# Minibinder variants against tRNA pseudouridine synthase A

The target was tRNA pseudouridine synthase A from *Dictyoglomus turgidum*.

Target sequence: MTNWKLEISYIGKDFYGFQKQPGKRTIQGELEKVLSFLFDEEIRVIGAGRTDTGVHALGQVVNFKSRGHKGFSCDKLHKVLNRLLPEDIKIKKVEIVDDSFHARYSAKRRWYIYVVYNNDERDLFLKDYSWWISREINRELLIFSANLFKGVHDFKNFCVTEDEDQTVIEVYESFWYFKKDLLIYFISAPFFLRKMVRFIVGSMVEIALGRKSLIELEDYLKEERKERFSVPAPPWGLYLFRVDY

Starting minibinder sequence: MSERDKFLVSFLFARLGLDKDNPYVVEIKERMDKNGGKISKEDFSKAAKKHGQDPEKFMKVYNLLVRFFQ

Backbone model:
Amino acid sequence: MTNWKLEISYIGKDFYGFQKQPGKRTIQGELEKVLSFLFDEEIRVIGAGRTDTGVHALGQVVNFKSRGHKGFSCDKLHKVLNRLLPEDIKIKKVEIVDDSFHARYSAKRRWYIYVVYNNDERDLFLKDYSWWISREINRELLIFSANLFKGVHDFKNFCVTEDEDQTVIEVYESFWYFKKDLLIYFISAPFFLRKMVRFIVGSMVEIALGRKSLIELEDYLKEERKERFSVPAPPWGLYLFRVDY
Amino acid sequence: MSERDKFLVSFLFARLGLDKDNPYVVEIKERMDKNGGKISKEDFSKAAKKHGQDPEKFMKVYNLLVRFFQ
């Protein structure tokens, strides 16, 4: 068996997420279709992160196992995959890795970014790649709220949970980068729960618009609540940025 | 330029299908780094031609680089 590791990027706009679903166009589905054709066998792809409908990736990592290398070098497979895959998926790197490598369980850390465009006018180039907010954002409140999410917290109020989910997570990094009207949030943790980054960003934006307070956020990080602090931020501003092994 | 500035440059090019390690993207980051975060339209287009890219395809990226870095 040959274990292949791919680093990939994709524009999530026309996908129903990463995870294969019957009758739906998904990242996993497109990858498995092309790989199964090339290797003449049923290929199953494992992803490091399951991105939701509309969420992008700059550095998703997947692995799959094949019965042999079928005469493909890493370079040859890289070129062939990029010729056959649709234009909204791109292979960035191909490696052969140890048989024990698992894209999901071997990962030590995931990075996400979230892109906000804060200008009273839209930008048509950024439309599908950022959250456009036309109202004035208090950037000091973005900084302060991002700092509150750093460290060990129970994130049960900032995700879609399932009964068996571990919701106590250490967020390693949580910070904003500002360049004129472009506001980019960076966050890293060993793993993330469903919609977690989108709830975190939605929460910070509500605070920075003056609709919620830092004190309320602190309370939501301590106590279980039936209501969410905010609606989740839209998916088209979110990118799976990098996975560290 | 900071690592975050370099990330932003790469992010804008990624919209048009070029990743951070693409030779054109790398050269733009290098030229901007040496020039205080700025790049002329002439140098942007010249780098495109050097790396087999159509400079007109990337003019929206150029305009955003000017907007965010100048």

All structures and binding effects were computed rather than measured, and may be mistaken.

## Round 1: Arg4Leu + Arg67Lys

Relative to the starting design, Arg4Leu + Arg67Lys strengthened the predicted association, and this variant became the incumbent. In binder helix 1, Leu4 kept the arginine's contacts with target Phe175 and Tyr177 and added Phe186, an aromatic patch plausibly better suited to a nonpolar residue. In helix 4, Lys67 retained the hydrogen bond to target Tyr117 and the salt bridge to Asp123, but lost a backbone hydrogen bond to Lys180. Binder Phe68 also reached target Leu126. Neither mutation could be credited separately.

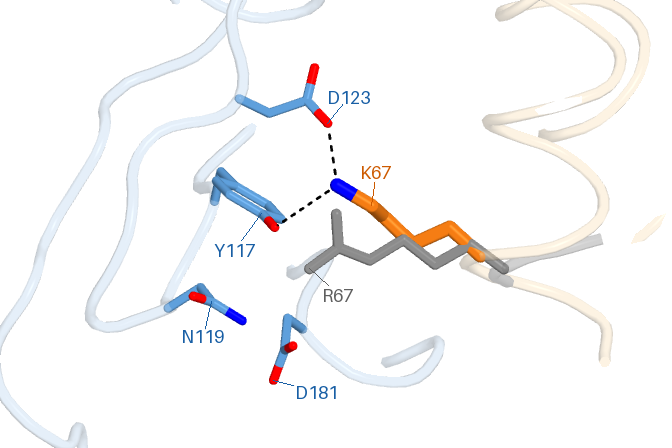
Arg67Lys (old side chain gray, new orange) with target Tyr117, Asn119, Asp123 and Asp181 (blue). Dashes in these pictures mark polar contacts in a single prediction; the text follows the consensus of the predictions, so the two can differ.

## Round 2: Leu64Ala

According to the model, Leu64Ala likely diminished binding severely, and it was discarded. In binder helix 4, Leu64 had rested against target Phe125 and Leu126; with alanine, the binder could not be placed reliably. A methyl group was presumably too small to cover this hydrophobic surface.

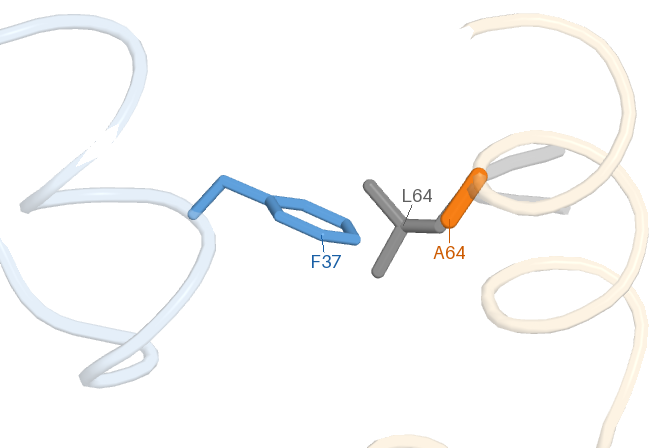
Leu64Ala, with the old binder overlaid on the new pose and target Phe37 drawn.

## Round 3: Phe68His

Once Phe68His was made, the modelled interaction remained comparable to that of the incumbent, which was retained. The helix 4 side chain kept target Leu182 but exchanged Tyr117 and Leu126 for the charged Lys179, Lys180 and Asp181. Among other shifts, binder Lys67 lost its salt bridge to target Asp123, while binder Asp19 formed one with target Lys90. Gains and losses may have cancelled.

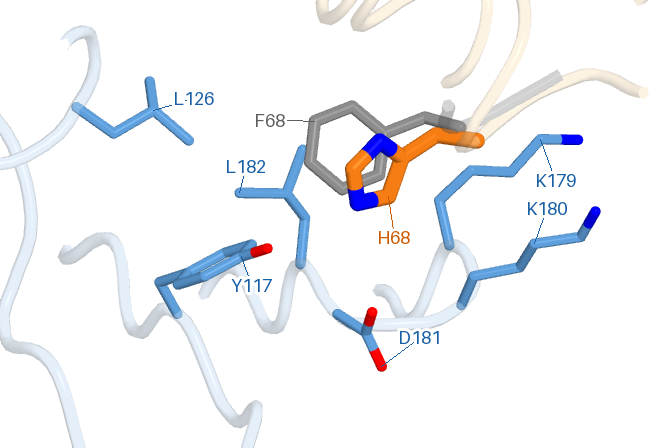
Phe68His with target Tyr117, Leu126 and Lys179 through Leu182.

## Round 4: Lys60Pro

Lys60Pro slightly improved the predicted affinity and was carried forward. Lysine and proline both touched target Phe125 from binder helix 4, so the contacts did not explain the gain. An uncharged side chain may have been a better neighbour for the aromatic ring.

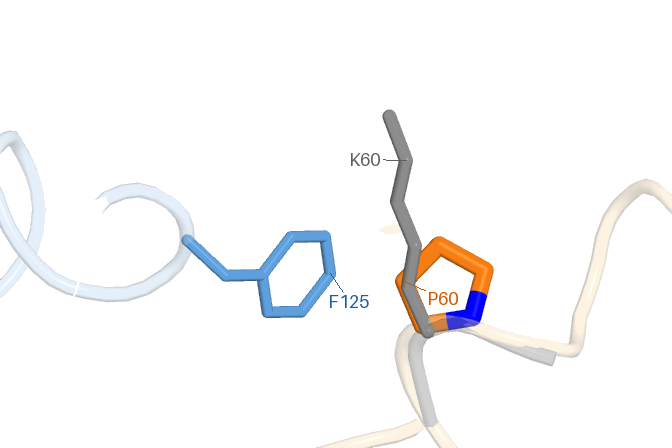
Lys60Pro beside target Phe125.

## Round 5: Pro60Phe

In the computational screen, Pro60Phe was predicted to leave binding essentially unchanged, and proline stayed. Binder Phe60 maintained the contact with target Phe125, and binder Lys67 gained packing against target Tyr117. The position apparently accepted a larger nonpolar ring without benefiting from it.

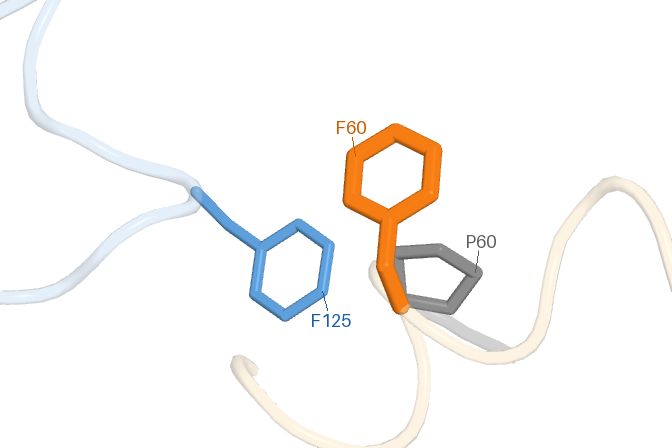
Pro60Phe beside target Phe125.

## Round 6: Arg15Lys

Relative to the incumbent, Arg15Lys did not appreciably alter the computed association and was not adopted. Like arginine, the lysine in binder helix 1 lay against target Phe125 and Tyr129, keeping a positive charge among aromatic rings. Its added hydrogen bond to target Tyr239 brought no evident advantage.

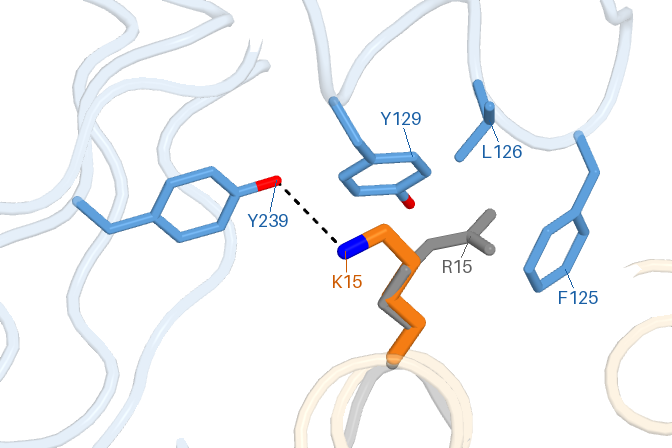
Arg15Lys with target Phe125, Leu126, Tyr129 and Tyr239.

## Round 7: Leu4Phe + Phe7Ile

The model indicated that Leu4Phe + Phe7Ile likely diminished binding slightly, so the incumbent stood. In binder helix 1, Phe4 contacted target Phe175 as well as Tyr177 and Phe186. Ile7 kept target Phe186 and Phe241 but lost Ile113, and binder Phe11 lost target Leu58 and Ile113. Looser hydrophobic packing could account for the decline, although this round alone could not assign it to either mutation.

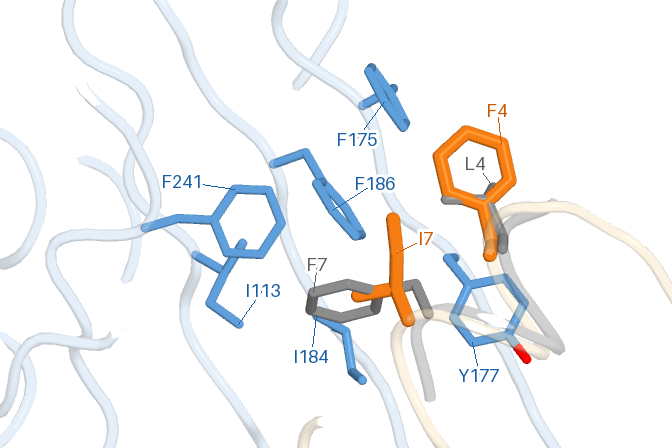
Leu4Phe + Phe7Ile with target Ile113, Phe175, Tyr177, Ile184, Phe186 and Phe241.

## Round 8: Arg15Val

Once Arg15Val was made, the predicted interaction was strengthened, and the variant became the incumbent. Binder Val15 met target Phe125 and Tyr129, as arginine had, while Asp19 in a binder loop gained contact with target Lys92. Since lysine had offered no benefit, this aromatic patch appeared to prefer a compact hydrophobic group to a long, charged one, which is costly to withdraw from water.

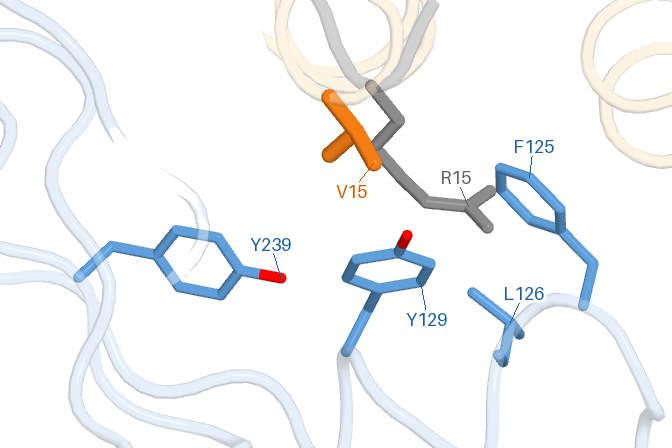
Arg15Val with target Phe125, Leu126, Tyr129 and Tyr239.

## Round 9: Leu16Ile

Leu16Ile roughly maintained the computed affinity and was not kept. At the end of binder helix 1, leucine had leaned on target Phe125, whereas isoleucine only grazed it. Binder Asp19 also lost its packing against target Lys92, suggesting that neither contact was decisive.

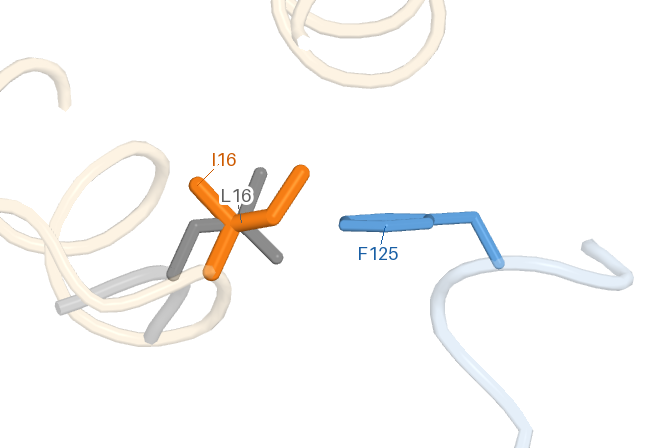
Leu16Ile near target Phe125.

## Round 10: Tyr24Phe

Tyr24Phe was predicted to leave binding about the same, and tyrosine was retained. Neither residue engaged the target consistently from binder helix 2, which probably explained why removing the hydroxyl mattered little. Packing between binder Asp19 and target Lys92 again disappeared without apparent cost.

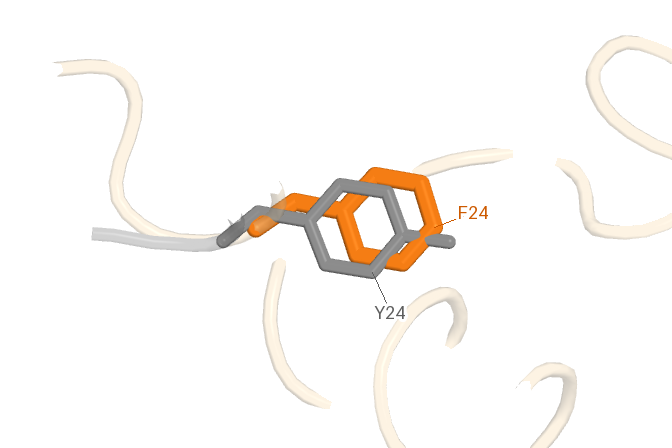
Tyr24Phe, with no target residue near enough to be drawn.

## Round 11: Leu64Trp

Compared with the incumbent, Leu64Trp made little difference to the modelled association, and leucine stayed. Binder Trp64 still covered target Phe125 and Leu126 and added a hydrogen bond to Asp123, but binder Val15 and Leu16 lost contact with target Phe125. Together with the alanine result, this suggested that the position needed hydrophobic bulk and that leucine supplied enough.

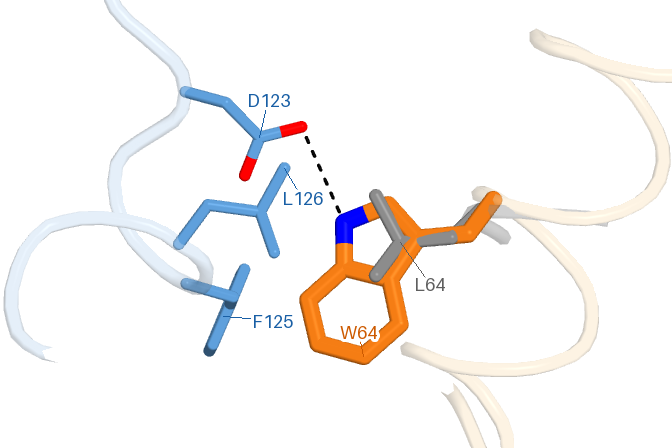
Leu64Trp with target Asp123, Phe125 and Leu126.

## Round 12: Leu64Met + Lys67Tyr

By the model's account, Leu64Met + Lys67Tyr likely diminished binding, and the pair was rejected. Binder Met64 preserved the contacts with target Phe125 and Leu126. Binder Tyr67 gave up the hydrogen bond to target Tyr117 and the salt bridge to Asp123, instead packing and hydrogen bonding with the target loop at Lys180 and Asp181. Binder Phe68 likewise traded target Tyr117 and Leu126 for Lys179 and Lys180.

This rearrangement was a plausible cause, though neither mutation was tested alone. The missing salt bridge seemed an incomplete explanation, since Phe68His had also removed it without a net penalty.

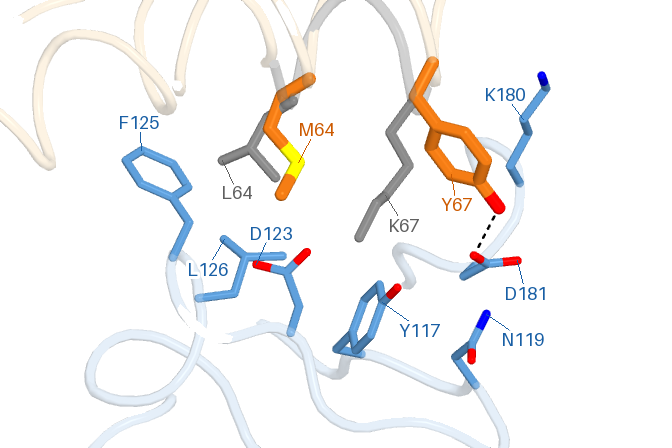
Leu64Met + Lys67Tyr with target residues including Tyr117, Asp123, Phe125, Leu126, Lys180 and Asp181.

## Round 13: Ala14Phe

With Ala14Phe in place, the predicted interaction stayed near the incumbent's level, and the mutation was set aside. In binder helix 1, alanine had touched only target Leu58; phenylalanine also reached Ser9, Ile11 and Tyr239. Binder Phe7 gained target Leu58, but binder Phe11 lost target Leu58 and Ile113, and binder Leu4 lost target Phe175. The larger ring seemed merely to redistribute the packing.

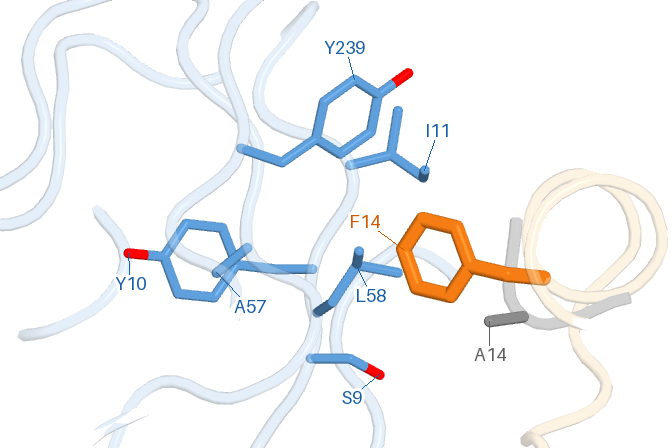
Ala14Phe with target Ser9, Tyr10, Ile11, Ala57, Leu58 and Tyr239.

## Round 14: Leu4Phe

Leu4Phe left the expected affinity about level, and the incumbent remained. Both binder residues sat against target Phe175, Tyr177 and Phe186, although binder Asp19 lost its packing with target Lys92. The neutral result pointed to Phe7Ile as the likelier source of the slight decline in round 7.

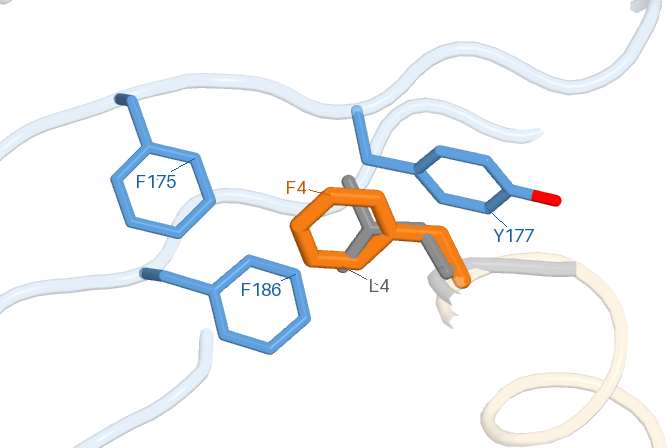
Leu4Phe with target Phe175, Tyr177 and Phe186.

## Final design and target preferences

The best design carried Arg4Leu + Arg15Val + Lys60Pro + Arg67Lys. Its interface was modelled with confidence, and it was predicted to bind far better than the starting design.

Final minibinder sequence: MSELDKFLVSFLFAVLGLDKDNPYVVEIKERMDKNGGKISKEDFSKAAKKHGQDPEKFMPVYNLLVKFFQ

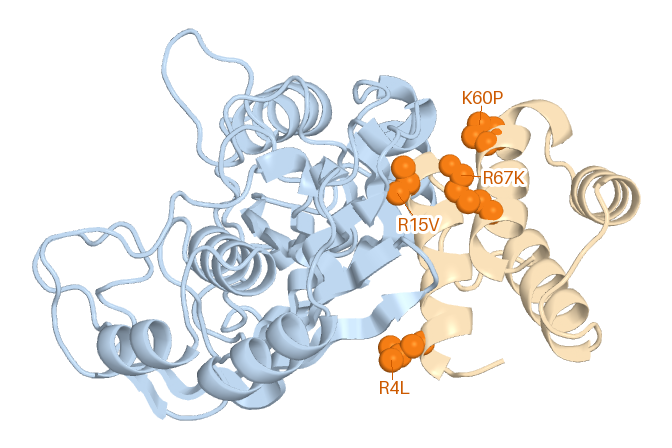
The final complex, with the target pale blue, the binder pale orange and side chains differing from the start as orange spheres.

The predictions favored a largely nonpolar face on binder helix 1. Leucine or phenylalanine suited position 4, against target Phe175, Tyr177 and Phe186, and valine was preferred at position 15, against target Phe125 and Tyr129. Binder Phe7, Leu8 and Phe11 covered the target's strands, while binder Asp5 made polar contacts with target Tyr177 and Lys179; of these binder residues, only Phe7 was varied.

On binder helix 4, the predictions favored a substantial hydrophobic residue at position 64, leucine or tryptophan, over target Phe125 and Leu126. Proline or phenylalanine served at position 60, and phenylalanine or histidine at 68. Binder Lys67 supplied a hydrogen bond donor and positive charge for target Tyr117 and Asp123.

Extra bulk at binder positions 4, 14, 60 and 64 brought no computed gain. The predictions argued most strongly against alanine at position 64, and also against a long cationic side chain at 15, the combination of Met64 and Tyr67 and, more tentatively, isoleucine at 7.